A tryptophan on a loop of the target, a DUF2750 domain-containing protein from Variovorax, is the landmark of this site. The binder is a 117-residue nanobody, numbered sequentially along its chain rather than by an antibody scheme. All structures and binding outcomes here are computed predictions, not measurements.

Target sequence: MKQLREQEIAAVFKLEGPARYSHFIGQVADWEAVWGLRSPDGWVSISDETGAPMFPVWPHEPYARMLAVDSWAQVILTPIEVHEWIEKWLPGLAKDRMKVAVFPTPEGKIVVVDPLRLRGDIEAELARIE

Starting nanobody: QVQLVESGGGLVQAGDSLRLSCAASGRILFVIAMGWFRQAPGKERERVASINFLDGKTDYADSVKGRFTISRDNAKRTLYLQMNTLKPEDTAVYYCAAKLLFRPTYWGQGTQVTVSS

At the start, that tryptophan, Trp72, is surrounded by binder Ala33, Phe37, Ser50, Ala97, Lys99 and Thr105. CDR1 and CDR2 meet a target strand that includes Val44 and Ile46, while CDR3 reaches a hydrophobic patch around target Trp58 and Leu67. Each design modifies the baseline, the best sequence so far, and is compared with it.

## Design 1: Leu54Ser and Lys99Leu

Predicted affinity for the target after Leu54Ser and Lys99Leu: reduced. In CDR3, Leu99 still touches target Trp72 and Ala73, but an uncharged side chain cannot keep lysine's salt bridge to Asp70. In CDR2, Ser54 trades packing against target Trp43 for hydrogen bonds to that residue's backbone and to Ser45. Either substitution could be responsible, and the starting sequence remains the baseline.

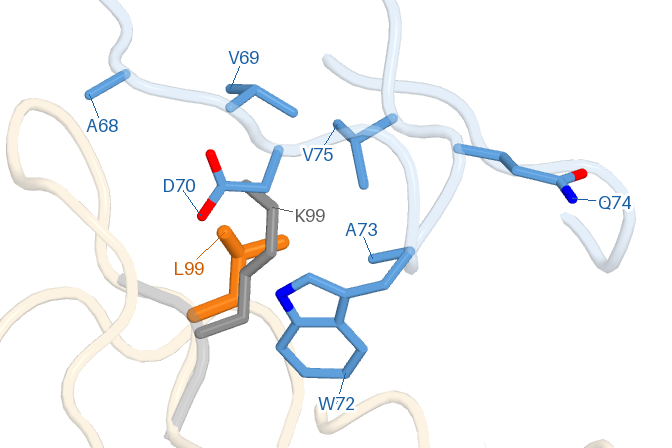
Lys99Leu near target Asp70, Trp72 and Ala73, with the old side chain gray, the new one orange and target residues blue. Throughout, dashed lines are the polar contacts of just the one model drawn; a bond that most other predictions lack is treated as absent in the text.

## Design 2: Leu29Ile and Phe30Leu

Bottom line on Leu29Ile and Phe30Leu: much poorer predicted binding. In the baseline's CDR1, Leu29 only grazes target Gly108, whereas Phe30 lies against target Ile46, Pro104, Gly108 and Ile110. Leucine may fit that surface less well than a flat ring, but the variant has no reliable pose in which to check. Both are dropped.

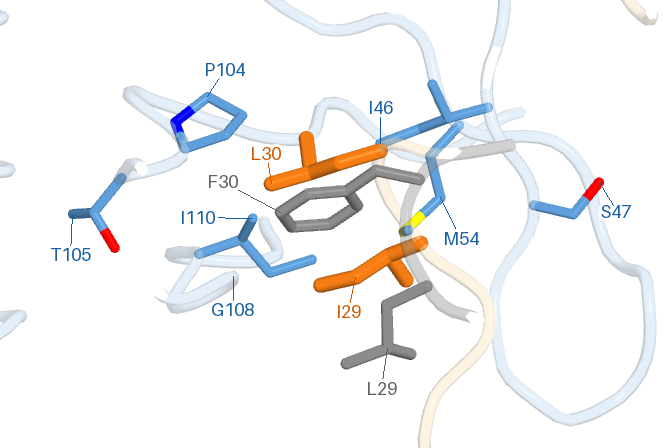
Phe30Leu and Leu29Ile near target Ile46, Pro104, Gly108 and Ile110.

## Design 3: Ile32Val and Gly35Glu

With Ile32Val and Gly35Glu, modelled binding comes out far weaker than for the baseline, and no dependable complex emerges. Valine shortens a CDR1 side chain that rests on target Val44 and Val75. Glutamate puts bulk and charge where glycine just brushes target Trp72. Either could disturb the fit, and neither is kept.

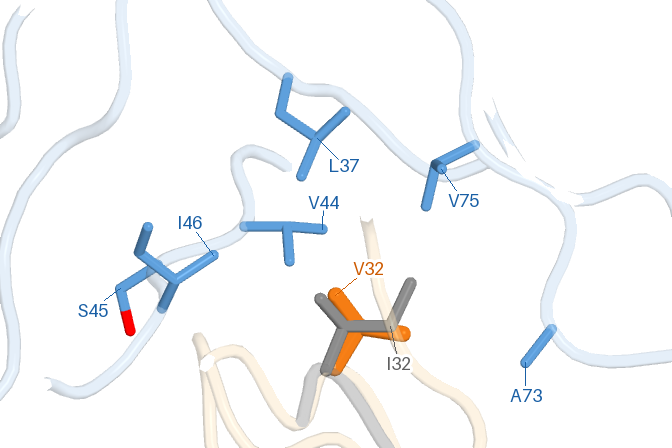
Ile32Val, laid onto the baseline pose, near target Val44, Ile46 and Val75.

## Design 4: Ile32Gly

Once the Ile32Gly variant is considered, binding is expected to fall sharply relative to the baseline. Its placement on the target is uncertain, but this time a single substitution is responsible. Glycine removes the side chain that covers target Val44 and Val75 and makes the backbone more flexible, so Ile32 probably supplies hydrophobic packing, loop support or both. It stays.

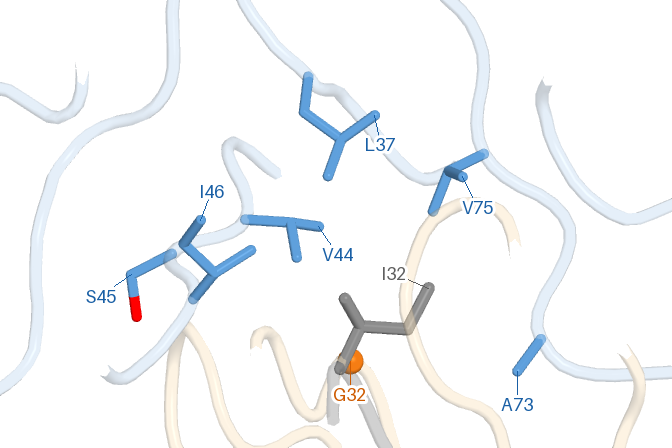
Ile32Gly, laid onto the baseline pose, near target Leu37, Val44 and Val75.

## Design 5: Phe30Ser and Leu54Phe

Once Phe30Ser and Leu54Phe are in the sequence, predicted affinity is about unchanged. Ser30 gives up the ring's hydrophobic contacts and forms a backbone hydrogen bond with target Ser47. Phe54 keeps target Trp43 and Val44, extends to Ser45, Phe55 and Met98, and hydrogen-bonds to Ser45 through its backbone. A gain in CDR2 may offset a loss in CDR1. The baseline stands.

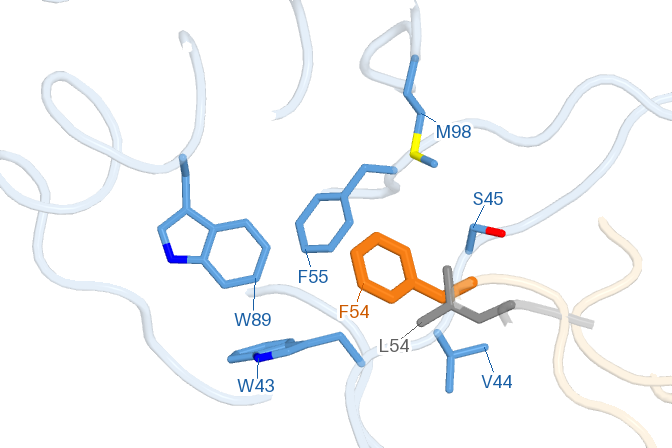
Leu54Phe near target Trp43, Val44, Phe55 and Met98.

## Design 6: Arg27His and Phe30Trp

Once Arg27His and Phe30Trp are introduced, the nanobody is predicted to become a much weaker binder, with no trustworthy pose. Histidine is short and mostly neutral, a poor stand-in for the arginine that pairs with target Glu49. Tryptophan may be too large for the space between target Ile46 and Ile110. Both explanations are inferences, and the pair is discarded.

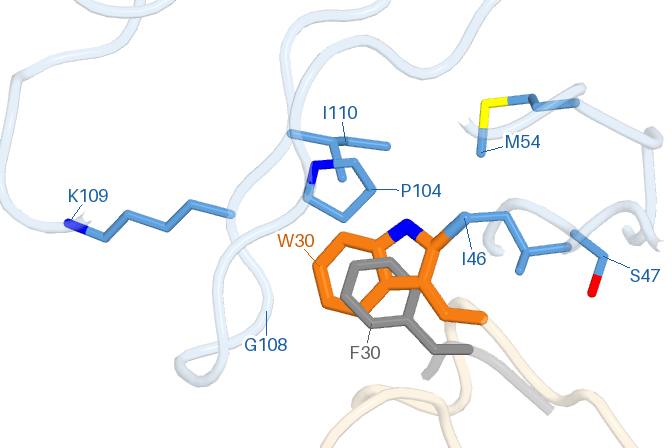
Phe30Trp near target Ile46, Pro104 and Ile110.

## Design 7: Gly35Ser and Phe102Tyr

Predicted affinity after Gly35Ser and Phe102Tyr: greatly reduced. The baseline's Phe102, in CDR3, nestles against target Met66, Leu67, Pro104, Thr105 and Pro106, a largely nonpolar setting that may not accommodate a hydroxyl. Ser35 also adds a polar group near target Trp72. No credible pose is available to distinguish the two, and neither is retained.

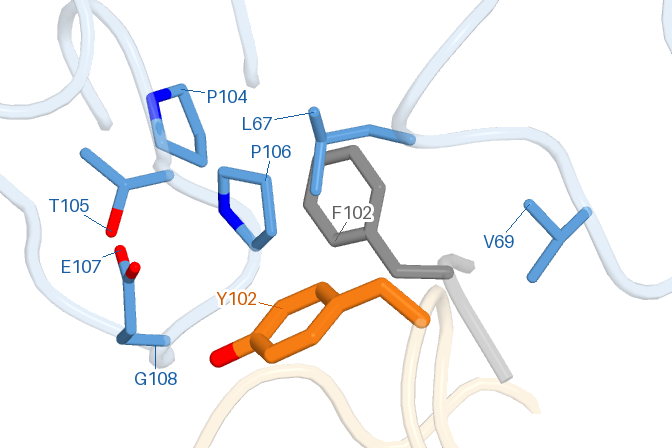
Phe102Tyr near target Leu67, Pro104, Thr105 and Pro106.

## Design 8: Arg27Lys and Ala98Tyr

Bottom line on Arg27Lys and Ala98Tyr: improved predicted binding. The direct contacts do not explain it, since Lys27 loses the salt bridge to target Glu49 and Tyr98 in CDR3, like alanine, hardly meets Trp72. Elsewhere, the backbones of binder Phe30 and Leu54 gain hydrogen bonds to target Ser47 and Ser45, respectively, suggesting that the loops settle differently along the strand. Both substitutions enter the baseline.

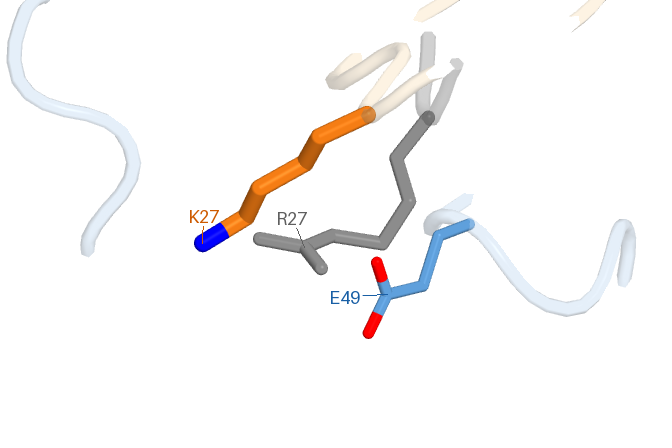
Arg27Lys beside target Glu49.

## Design 9: Ala33Tyr and Gly35His

With Ala33Tyr and Gly35His, predicted binding comes out far weaker than for the baseline. Ala33 packs against target Trp72, and Gly35 lies at its fringe. Rings at these small CDR1 positions plausibly take up room the tryptophan needs, although the pose is too uncertain to show a clash. Neither goes forward.

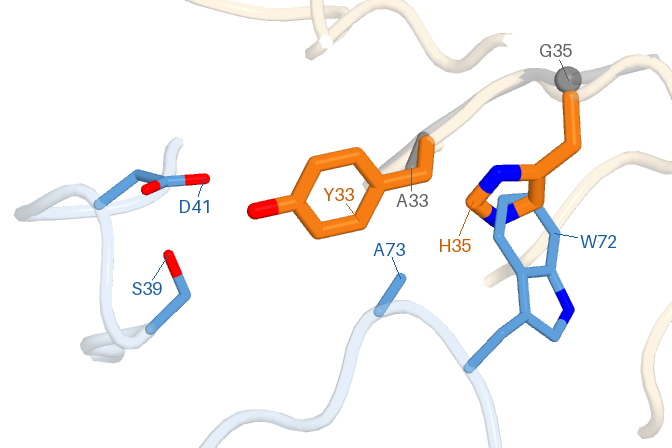
Ala33Tyr and Gly35His, laid onto the baseline pose, near target Asp41, Trp72 and Ala73.

## Design 10: Leu54Ser and Pro104Gly

Once the variant with Leu54Ser and Pro104Gly is considered, binding is expected to increase relative to the baseline. Ser54 sheds leucine's packing on target Trp43, Ser45 and Met98 and hydrogen-bonds to the Ser45 backbone. Binder Gly104, like the proline, only skims target Ala68 and Asp70, but may let CDR3 relax. Binder Val31 gains a hydrogen bond to target Ser47, while Lys99 loses its salt bridge to Asp70.

Both substitutions are adopted. Ser54 also appears in design 1, with the opposite outcome, so its value may depend on the surrounding sequence.

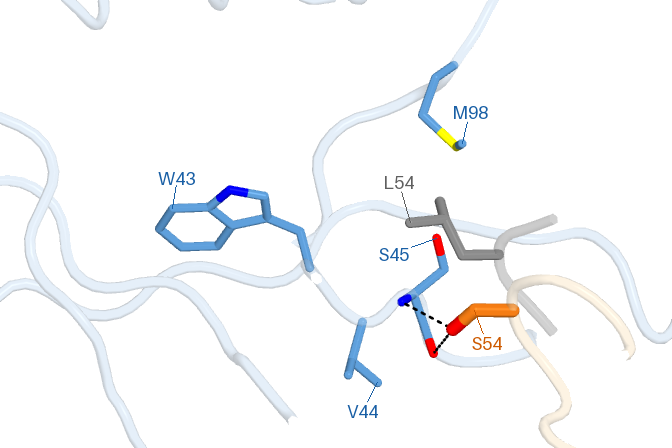
Leu54Ser near target Trp43, Ser45 and Met98.

## Design 11: Ser50Gly and Ala97Ser

Once Ser50Gly and Ala97Ser are in the sequence, affinity is predicted to be far lower. Both original residues pack against target Trp72. Gly50 in CDR2 loses steady contact, and the more polar Ser97 in CDR3 scarcely reaches the ring. Binder Asn52 and Lys57 also let go of target Asp41. A looser enclosure of Trp72 may outweigh the return of the Lys99 salt bridge. The baseline is unchanged.

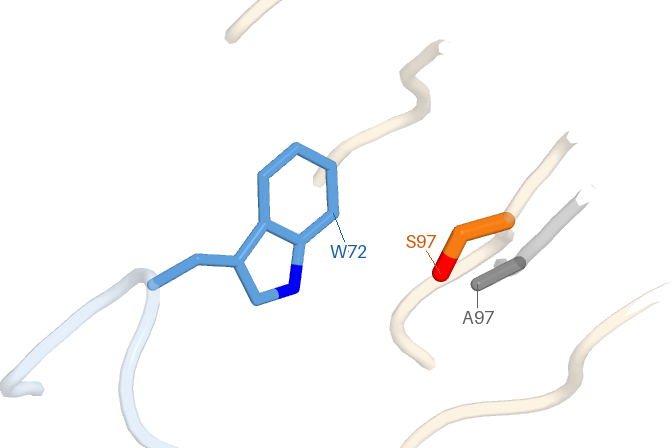
Ala97Ser beside target Trp72.

## Design 12: Leu101Ile

Once Leu101Ile is introduced, the nanobody is predicted to become a tighter binder. This CDR3 position keeps its packing on target Leu37, Trp58 and Leu67 and its backbone hydrogen bond with Ala68, and now reaches Ile46 too. Isoleucine matches leucine in size but branches closer to the backbone, which appears to suit this hydrophobic patch. In CDR1, Ile28 gains contacts with target Ser47 and Thr50, though binder Thr105 loses a backbone hydrogen bond to Asp70. Ile101 joins the baseline.

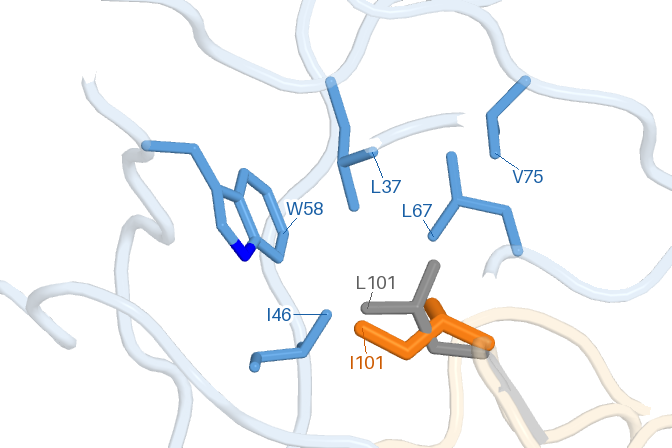
Leu101Ile among target Leu37, Ile46, Trp58 and Leu67.

## Design 13: Ile28Phe and Tyr98Asp

Predicted affinity after Ile28Phe and Tyr98Asp: greatly reduced, with no convincing pose. Ile28 rests on target Thr50 and Gly51 while its backbone bonds to Ser47, an arrangement a larger ring could upset. Tyr98 has little target contact, so aspartate there might act through the nanobody's own structure. Both are set aside.

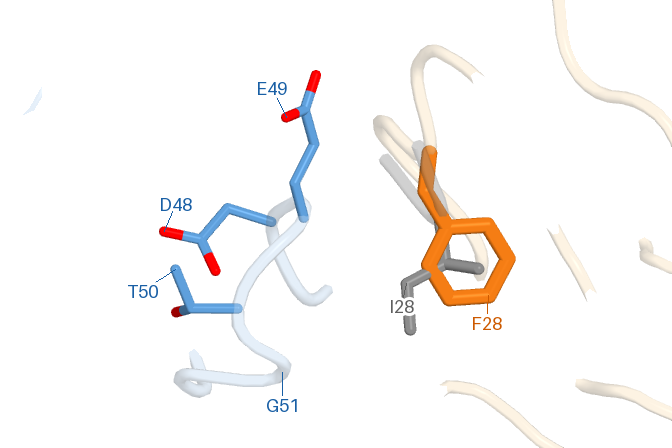
Ile28Phe near target Glu49, Thr50 and Gly51.

## Design 14: Val31Ile and Ser50Arg

Bottom line on Val31Ile and Ser50Arg: much poorer predicted binding. Arg50 touches target Trp72, hydrogen-bonds to its backbone and forms a salt bridge with Asp41. In CDR1, however, Ile31 keeps only part of valine's hydrogen bonding to target Ser47, Ile28 loses its bond there, and Lys27 loses the salt bridge to Glu49 that it has regained in the baseline. The added bulk may shift CDR1 along the strand. Neither is kept.

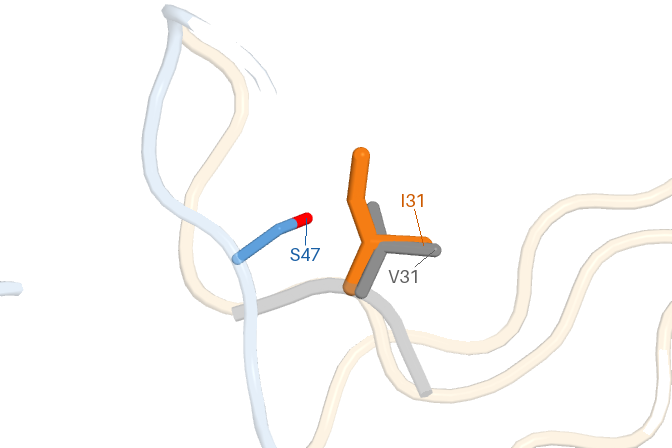
Val31Ile beside target Ser47.

## Design 15: Ile28Leu and Phe30Gly

With Ile28Leu and Phe30Gly, modelled binding comes out far weaker than for the baseline. Both positions still hydrogen-bond to target Ser47, but Leu28 no longer packs on Thr50 and Gly51, and Gly30 loses all of the ring's packing. Binder Asp55 also moves close to target Asp41, a like charge. Backbone bonds alone seem insufficient here, and the pair is rejected.

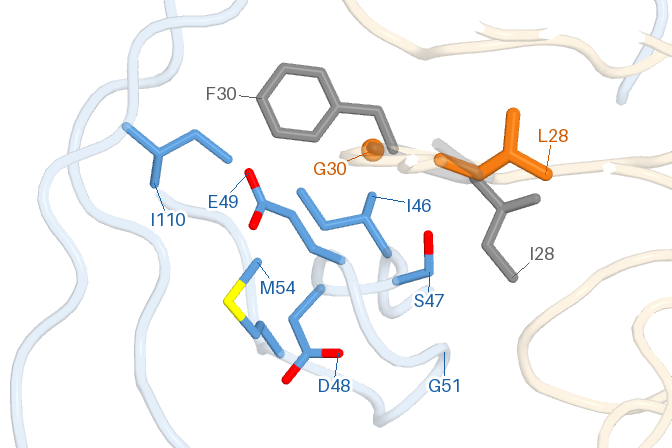
Phe30Gly and Ile28Leu near target Ile46, Ser47, Gly51 and Ile110.

## Design 16: Gly35Ala and Ser50Ala

Once the variant with Gly35Ala and Ser50Ala is considered, binding is expected to decrease relative to the baseline. Ala35 and binder Arg47 now pack against target Trp72, but Ala50 loses steady contact, and Ile28 leaves target Thr50 and Gly51. Even a methyl group may reposition the tryptophan enough to affect distant contacts, although the loss of serine's hydroxyl could also matter. The baseline holds.

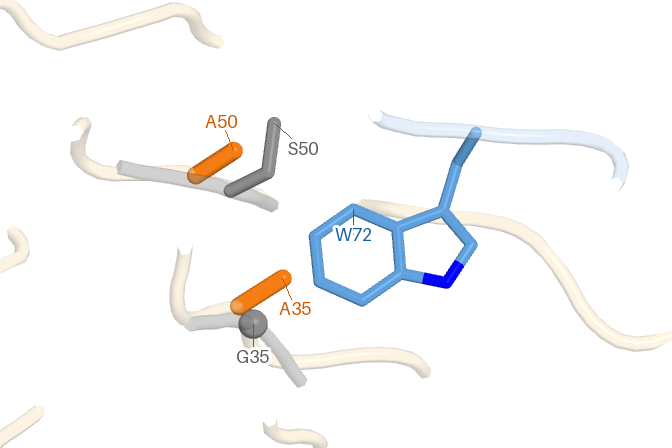
Gly35Ala and Ser50Ala beside target Trp72.

## Design 17: Phe53Tyr and Lys99Arg

Once Phe53Tyr and Lys99Arg are in the sequence, predicted affinity is lower. Arg99 preserves lysine's contacts, including the salt bridge to target Asp70, and adds a hydrogen bond to the Ala68 backbone. In CDR2, Tyr53 gains a bond to the backbone of target Gly51 but loses packing on Ser45, Ile46 and Pro53. Binder Lys27 also parts from target Glu49. The new polar contacts apparently do not repay these losses, and both substitutions are dropped.

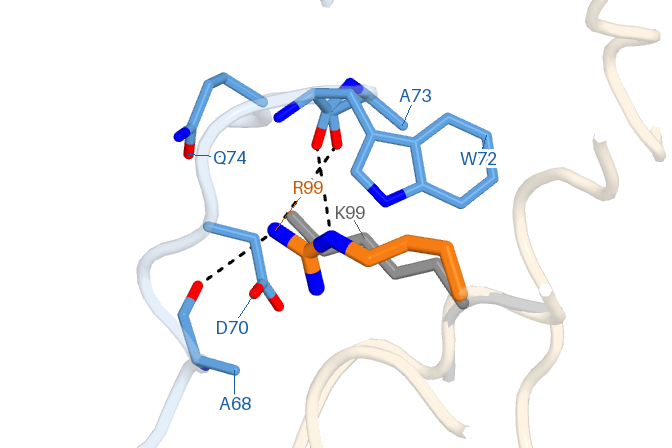
Lys99Arg near target Ala68, Asp70, Trp72 and Ala73.

## Design 18: Phe30Leu and Arg103Gly

Once Phe30Leu and Arg103Gly are introduced, the nanobody is predicted to become a much weaker binder. Leu30 still touches target Ile46, Pro104 and Gly108, but loses Ile110 and the hydrogen bonds to Ser47. Binder Lys27 and Ile28 lose contacts too. Arg103 only skirts target Ala68, Pro106 and Glu107, so the visible damage is mainly in CDR1, though glycine could also loosen CDR3. Neither is retained.

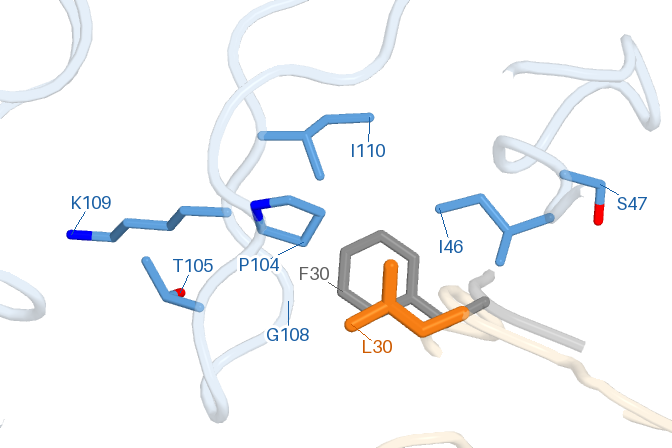
Phe30Leu near target Ile46, Ser47, Pro104 and Ile110.

## What the predictions favor

Design 12 is the best overall, with a confidently modelled interface and far stronger predicted binding than the start. It carries Arg27Lys, Leu54Ser, Ala98Tyr, Leu101Ile and Pro104Gly.

Final nanobody: QVQLVESGGGLVQAGDSLRLSCAASGKILFVIAMGWFRQAPGKERERVASINFSDGKTDYADSVKGRFTISRDNAKRTLYLQMNTLKPEDTAVYYCAYKLIFRGTYWGQGTQVTVSS

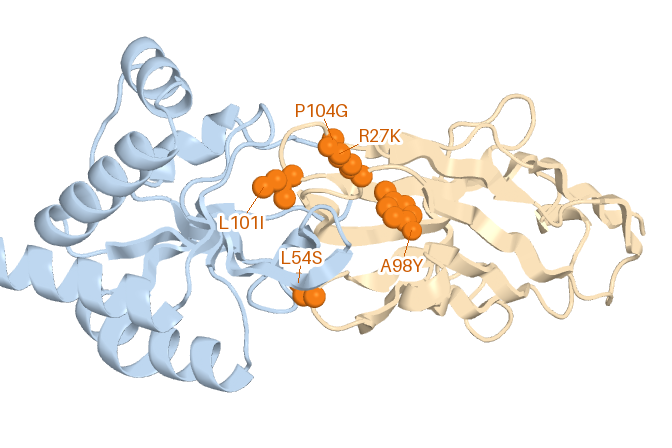
The final complex, with the target pale blue, the binder pale orange and the side chains that differ from the start as orange spheres.

Around target Trp72, the predictions favor small binder residues, namely Ala33, Gly35, Ser50 and Ala97, alongside Phe37, Lys99 and Thr105. Every design altering those small residues fares worse, though each carries two substitutions.

Along the target strand, they favor CDR1 backbone hydrogen bonds to Ser47, with hydrophobic packing from binder Ile28, Phe30, Ile32 and Phe53. Ile32 has direct support from a single substitution. Phe30 is the safer choice at its position, although serine is tolerated together with Phe54. Binder position 54 can take serine, bonding to the backbone of target Ser45.

For the patch around target Trp58 and Leu67, they favor nonpolar CDR3 side chains: isoleucine at 101, the only gain traced to one substitution, and phenylalanine at 102. Binder Lys27 and Lys99 complement target Glu49 and Asp70, but designs can improve while losing either salt bridge. The changes to avoid are those that crowd or loosen the space around Trp72, strip hydrophobic packing without replacing it, or add polar contacts at the cost of CDR1's hold on the strand.